A leucine at the start of a helix, just beyond two consecutive prolines, marks the binding site on this helix-turn-helix transcriptional regulator from Comamonadaceae. It belongs to a hydrophobic surface formed by several helices and flanked by charged side chains.

The target sequence is: MTPQQQKRIAKAVGALIARARAQTQMTQEDVAEALEVGAETVSRIERGMVPPTLARLFEFAELFGCRVDELLLEASNRSADQAAAIASQLAELNPDDRAMVANIVNQMATHLRAKKLQTKRQH

The starting design, a 76-residue minibinder, is: SEEEREEILEEYGDGFEEAREFLKKSDSEEAKQLKSALRELAEQHIETDDEEKKEKILEGIQVVFYFAELLMEIEQ

Computed backbone of the complex, before any changes:
Amino acid sequence: MTPQQQKRIAKAVGALIARARAQTQMTQEDVAEALEVGAETVSRIERGMVPPTLARLFEFAELFGCRVDELLLEASNRSADQAAAIASQLAELNPDDRAMVANIVNQMATHLRAKKLQTKRQH
Amino acid sequence: SEEEREEILEEYGDGFEEAREFLKKSDSEEAKQLKSALRELAEQHIETDDEEKKEKILEGIQVVFYFAELLMEIEQ
């Protein structure tokens, strides 16, 4: 395997992991805490700076509640279908409005995820 | 069909022939999941006419073959 192939693969698998994490509404910090690694380790993997080990790949899948084959497949997640529908609506907005909507969605998702975790622990 | 899927995997698995043969022989849960991913990606490639999506599917196949090589080294 050439160095160029390895770089392409690391970036591809990092993007798949980042997408799966976003669909579970976890932050990189949440993942790092769950896997007992530094947040920089998760960030490097997602940016494609280093590919995960095979063992780490399976740990990501378990954490995200899916199988490795599902993690490596992009098209079969219902959250991805919803994201595609939202993206289509955003395409009709100018860049400034699109950025504002994306930021609001991110803030809302973060809030709701934090609320869900708090409710689960208190009840 | 299975013949169409195998043709795609042979064509786009250049340099991964040993790992592909290893996956056919291995009974491990890890190997089963990697084979499942390859099968589904090849099927998606057959079913779509979107060239951008085809390129992304082929990238996914390369990712699976990369991990198949890692698995082969561990199990051998």

That leucine, target L54, meets F67, L71 and I74 on helix 4 of the binder, while binder helix 3 runs along the target from R67 to L73. All structures and outcomes here are computed, and none reflects a measured affinity. Each variant is made from, and compared with, the best design so far, called the template.

The variant S36Y/K56Q/Y66F/F67Y comes out behind in the prediction. Binder Y36 still touches target D69 but lacks the serine's hydrogen bond, and Q56 gives up a salt bridge to target E74. F66 keeps the contacts of the original tyrosine, while Y67 gains a hydrogen bond to the backbone of target P52 and loses target V13. Binder Q44 and I57 also pick up target S76. The losses may outweigh these gains, but no single replacement can be blamed.

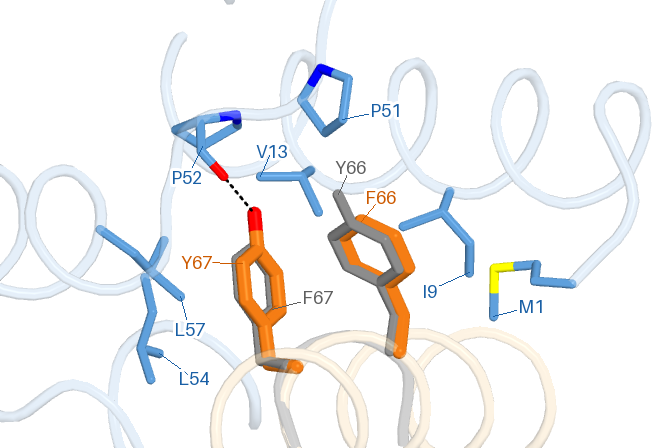
F67Y and Y66F near target M1, I9, V13, P51, P52 and L54, with old side chains in gray, new ones in orange and target residues in blue. Dashes in these pictures mark polar contacts in a single prediction; only those that persist from model to model count as bonds in the text.

E29Q/L41M/E59K/I74M is predicted to be severely damaging. In the template, E29 forms a salt bridge with target R67, and L41, E59 and I74 touch target L73, A12 and L54, respectively. The variant cannot be placed reliably on the target, so its contacts are unknown. Neutralizing one acid and reversing the charge of another may be costly beside a site rich in arginine, although the methionines could also contribute.

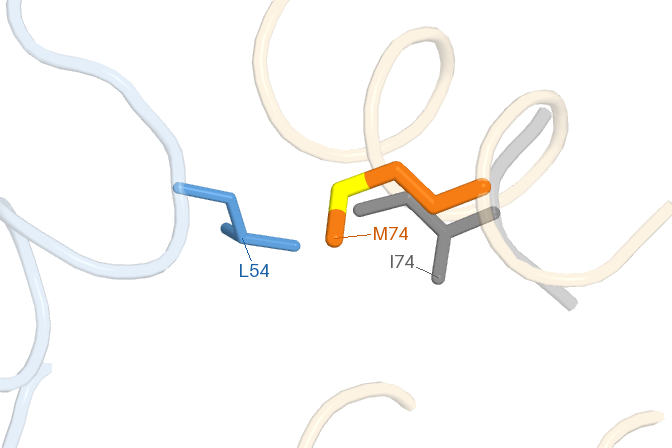
I74M beside target L54, with the variant superimposed on the template's pose.

With Q33W/F67W, the design is expected to be a much weaker binder. Binder Q33 ordinarily lies against target R67 and hydrogen-bonds to the backbone of target V68, while F67 sits among target V13, P52, L54 and L57. No dependable complex emerges with the two tryptophans. Their large indole rings may crowd these positions, and the glutamine's backbone bond is probably hard to preserve.

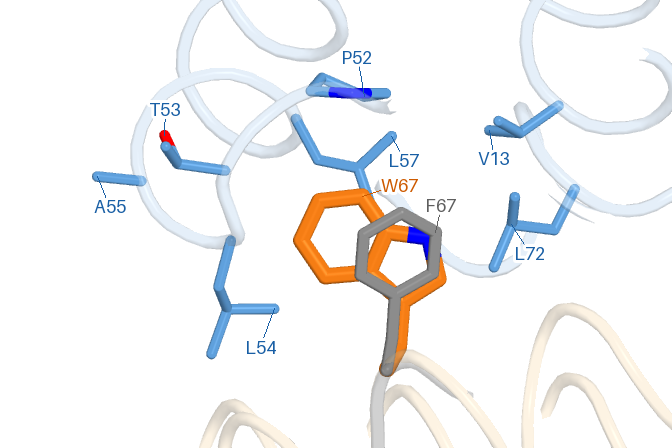
F67W overlaid on the template's pose, among target V13, P52, L54, L57 and L72.

The single replacement E30P falls far behind in the prediction. Binder E30 rests against target F58, whereas the proline variant has no well-defined binding position. Proline lacks the amide hydrogen used in helical hydrogen bonds and restricts the backbone, so it may distort helix 3 as well as remove the glutamate's contact.

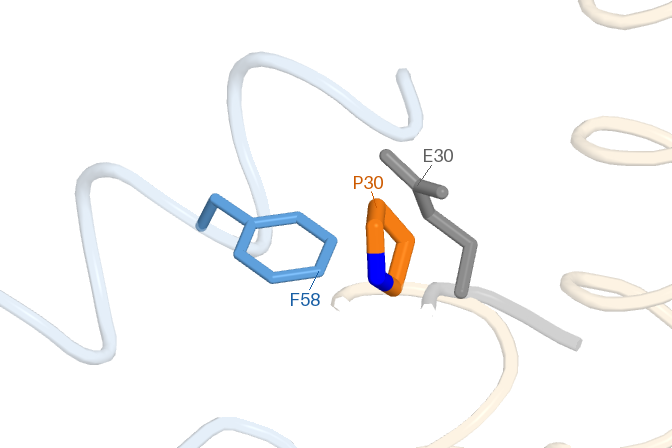
E30P next to target F58.

V64T is predicted to be advantageous, and this variant becomes the template. Threonine has nearly the same branched shape as valine, with a hydroxyl in place of one methyl group, and it keeps the contact with target L72. Binder A37 now reaches that leucine too. The helices may settle a little differently, but no new hydrogen bond to the target appears, and the contacts explain the gain only in part.

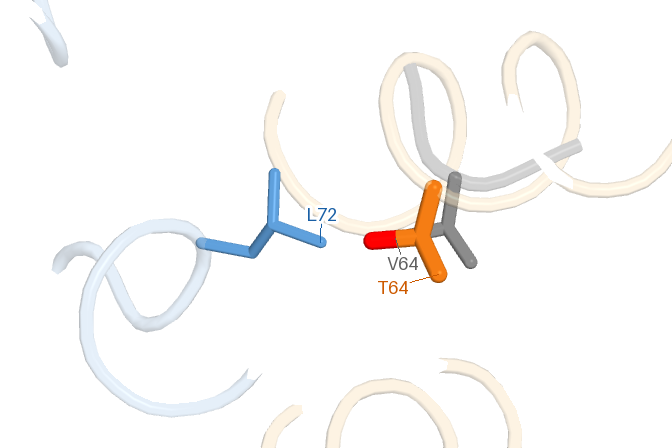
V64T beside target L72.

On the T64 template, F67G/L71F is predicted to be highly damaging. Glycine removes the ring that lies among target V13, P52, L54 and L57, while phenylalanine enlarges a neighboring side chain that touches target L54. The resulting complex is too uncertain to interpret. An emptied pocket and a more flexible helix are plausible causes, though the effect of L71F cannot be separated from them.

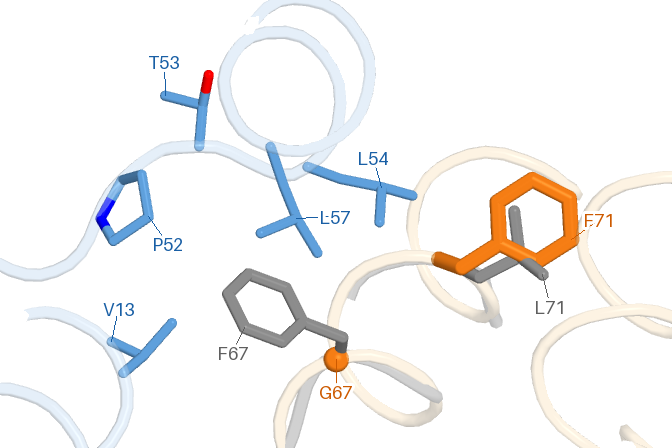
F67G and L71F superimposed on the template's pose, near target V13, P52, L54 and L57.

E30S is expected to give a weaker binder. Serine still touches target F58, and an apparently unfavorable approach between binder K56 and target R19 disappears, so the contacts do not explain the result. Glutamate may offer more surface to the aromatic ring, or support the helix better than either serine or proline.

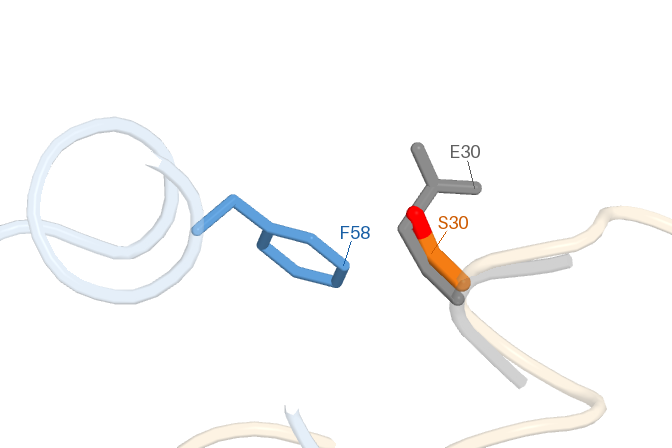
E30S next to target F58.

The combination E29D/L34T/F67Y/L70F comes out far behind in the prediction. It shortens the acid that pairs with target R67, makes a leucine near target V68 and L72 more polar, adds a hydroxyl to the ring at binder position 67, and introduces another ring near target L54. With no trustworthy model of the complex, these effects cannot be untangled. F67Y has now appeared in two losing variants, but never alone.

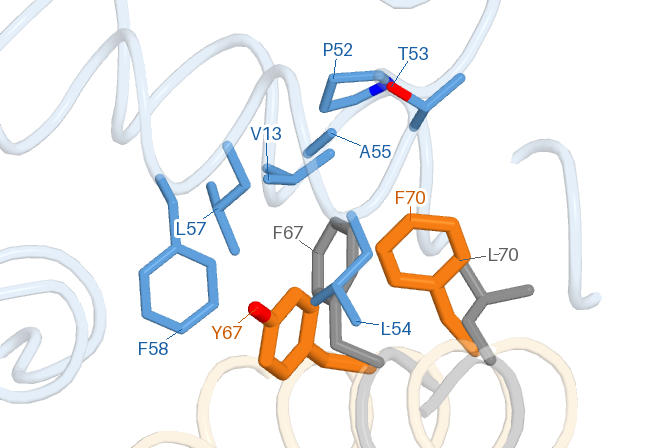
F67Y and L70F overlaid on the template's pose, with target V13, P52, L54, L57 and F58.

F16E/V63L is predicted to be damaging. Binder F16, in a loop, touches target M1, whereas glutamate there finds no lasting partner. L63 meets the same residues as the valine, target I9, A12 and V13. Binder K56 also loses its contact with target E74, along with its close approach to target R19. The missing hydrophobic loop contact is a reasonable explanation, although the longer leucine may also fit less well.

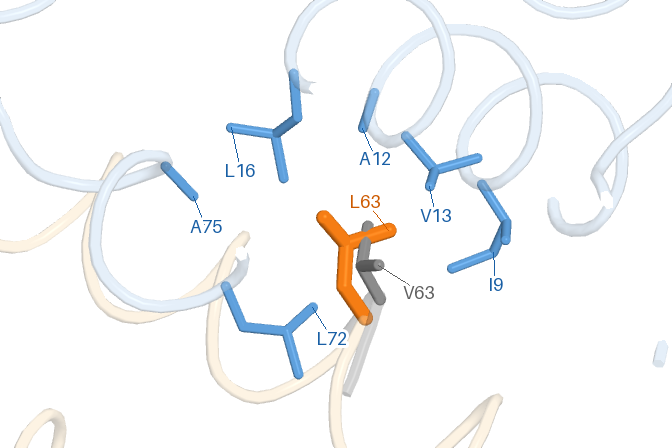
V63L among target I9, A12, V13, L16 and L72.

L41Y/K53R comes out ahead in the prediction, and both replacements are carried forward. Where binder L41 touches only target L73, tyrosine spans target L72, L73 and S76 and hydrogen-bonds to the backbone of L72. Its ring suits the leucines, and its hydroxyl suits the exposed main chain. Binder R53 trades the lysine's salt bridge with target D81 for a hydrogen bond to the backbone of target S76, and lies against target R78 despite their like charges. Binder K56 loses its contact with target E74. The new backbone bonds and broader packing plausibly outweigh these costs, but the credit belongs to the pair.

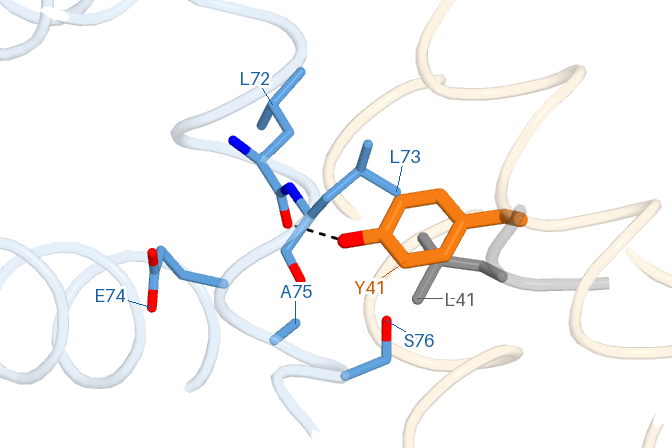
L41Y alongside the target segment from L72 to S76.

The variant K32Q/E40Q/E59D/L70Q is expected to be a stronger binder and takes over as the template. Binder position 32 has no persistent target contact before or after, and Q40 keeps the contact with target L73. D59 stays against target A12 and adds a salt bridge to target R8. Whereas L70 only grazes target L54, Q70 rests against it and hydrogen-bonds to its backbone. These new polar interactions are the likeliest source of the gain, although neither is tested alone.

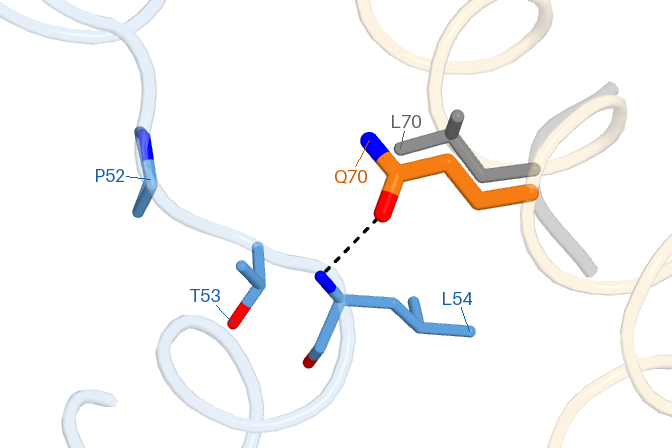
L70Q beside target P52, T53 and L54.

V63Y is predicted to be very damaging. The binder's valine fits against I9, A12 and V13 on one face of a target helix, and with tyrosine no convincing bound arrangement is found. Closely packed helices leave little room between them, so the ring is probably too large. Leucine preserved these contacts in an earlier variant, but it is a much smaller step up in size.

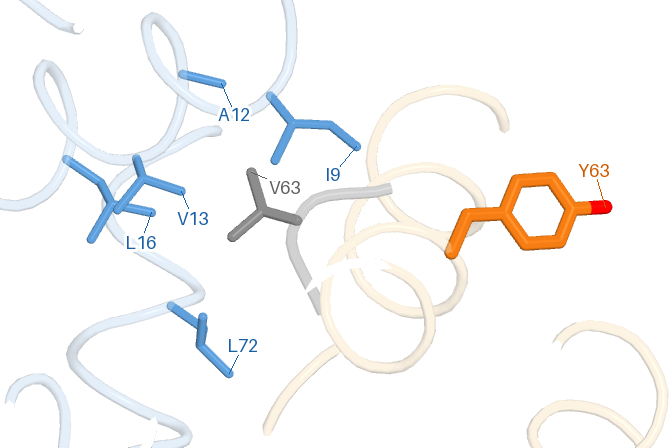
V63Y superimposed on the template's pose, near target I9, A12, V13 and L16.

F67W, this time alone, comes out far behind in the prediction. Tryptophan keeps the phenylalanine's contacts with target V13, P52, L54 and L57, reaches target L72, and hydrogen-bonds to the backbone of target P52. Binder Q62 also gains a hydrogen bond to target R8. On helix 3, however, E29 loses its salt bridge to target R67, Q33 its bond to the backbone of target D69, and Y41 its contact with target S76. The larger ring appears to shift the binder, illustrating how a local gain in contacts can cost more elsewhere.

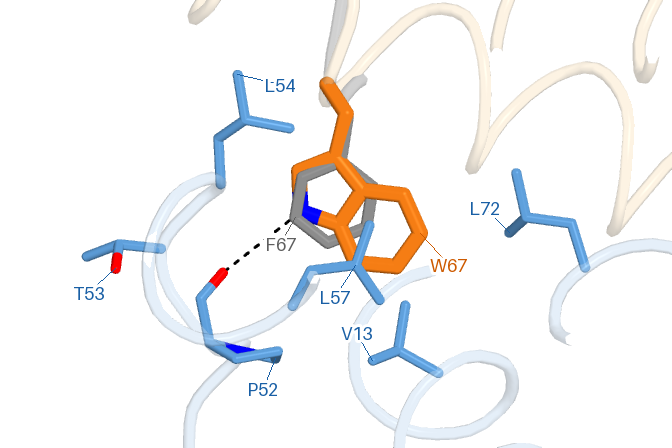
F67W among target V13, P52, L54, L57 and L72.

S36I/Y41W is expected to bind far more weakly. In the template, S36 hydrogen-bonds to target D69, and Y41 to the backbone of target L72 and L73. Isoleucine has no polar side-chain group, and tryptophan holds its hydrogen-bond donor in a different place. The variant's position on the target is unresolved, but exchanging both hydroxyls for bulkier groups plausibly undermines the attachment of helix 3.

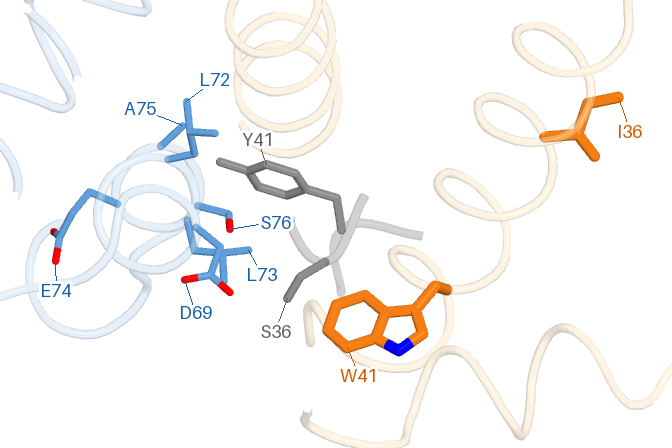
Y41W and S36I overlaid on the template's pose, near target D69, L72, L73 and S76.

For E30N/L34A, the prediction is severe damage. Binder E30 contacts target F58, while L34 only brushes target V68 and L72; the variant yields no reliable complex for comparison. Asparagine, like serine and proline, is shorter than glutamate and less favorable within a helix. Alanine may also remove packing that supports the binder's own fold, and either change could be responsible.

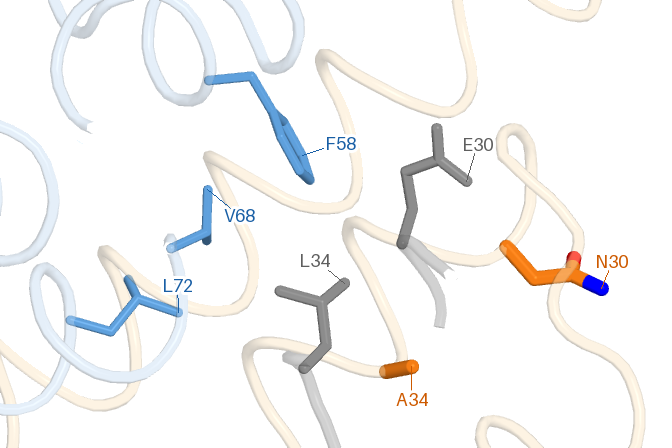
L34A and E30N superimposed on the template's pose, with target F58, V68 and L72.

Q62Y/F67I/Q70L/I74Q lands far behind the template in the prediction. Binder I67 touches target L57 and L72 but no longer reaches target V13, P52 or L54, and L70 gives up the backbone bond to target L54. Y62 gains packing against target R8 and I9, while binder position 74 remains marginal. As with F67W, E29 loses its salt bridge and Q33 its bond to the backbone of target D69, although it now rests against that residue. A poorly filled pocket and the lost polar links probably act together.

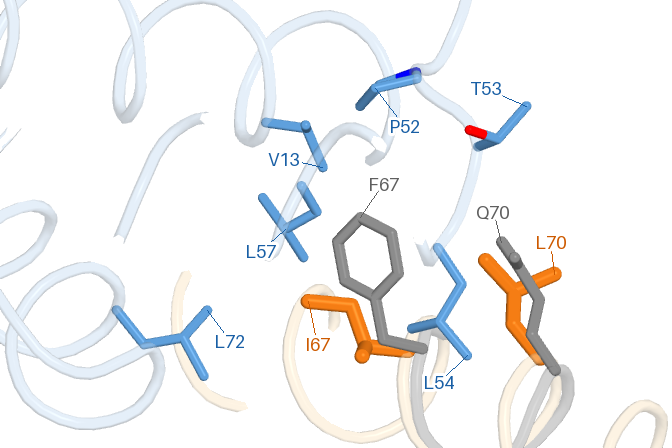
F67I and Q70L near target V13, P52, L54, L57 and L72.

The best design overall is K32Q/E40Q/L41Y/K53R/E59D/V64T/L70Q, which comes out far ahead of the starting design in the prediction and has a confidently modelled interface.

Its sequence is: SEEEREEILEEYGDGFEEAREFLKKSDSEEAQQLKSALRQYAEQHIETDDEERKEKILDGIQVTFYFAEQLMEIEQ

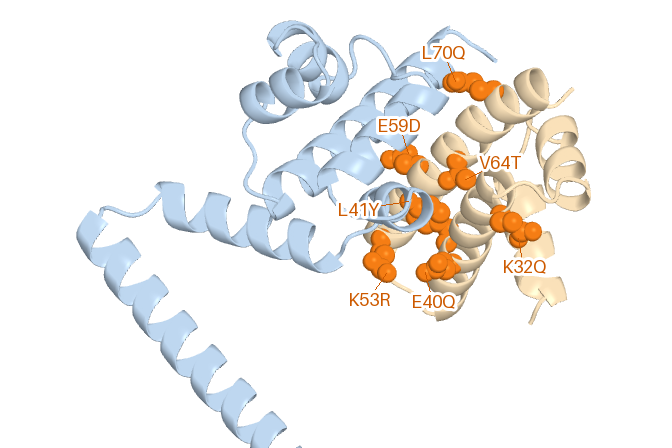
The whole final complex, with the target in pale blue, the binder in pale orange and the side chains that differ from the start as orange spheres.

Against this target, the predictions favor a closely fitted, mostly hydrophobic center on binder helix 4. Phenylalanine at position 67 suits the pocket formed by target V13, P52, L54 and L57. A compact valine at 63 suits the helix face around target A12, and threonine at 64 is preferred to valine beside target L72. Binder Y66 and L71 extend this surface.

Around that center, the predictions favor polar side chains that reach the target's backbone or charges. Binder Q33, Y41, R53 and Q70 supply backbone hydrogen bonds, S36 bonds to target D69, and the acids E29 and D59 pair with target R67 and R8. The evidence for these comes from combined replacements, whereas single replacements support glutamate at 30, beside target F58. The changes to avoid, according to the predictions, are oversized rings at binder positions 63 and 67, short or helix-disrupting residues at 30, and combinations that remove the ring at 67 or the hydroxyls at 36 and 41.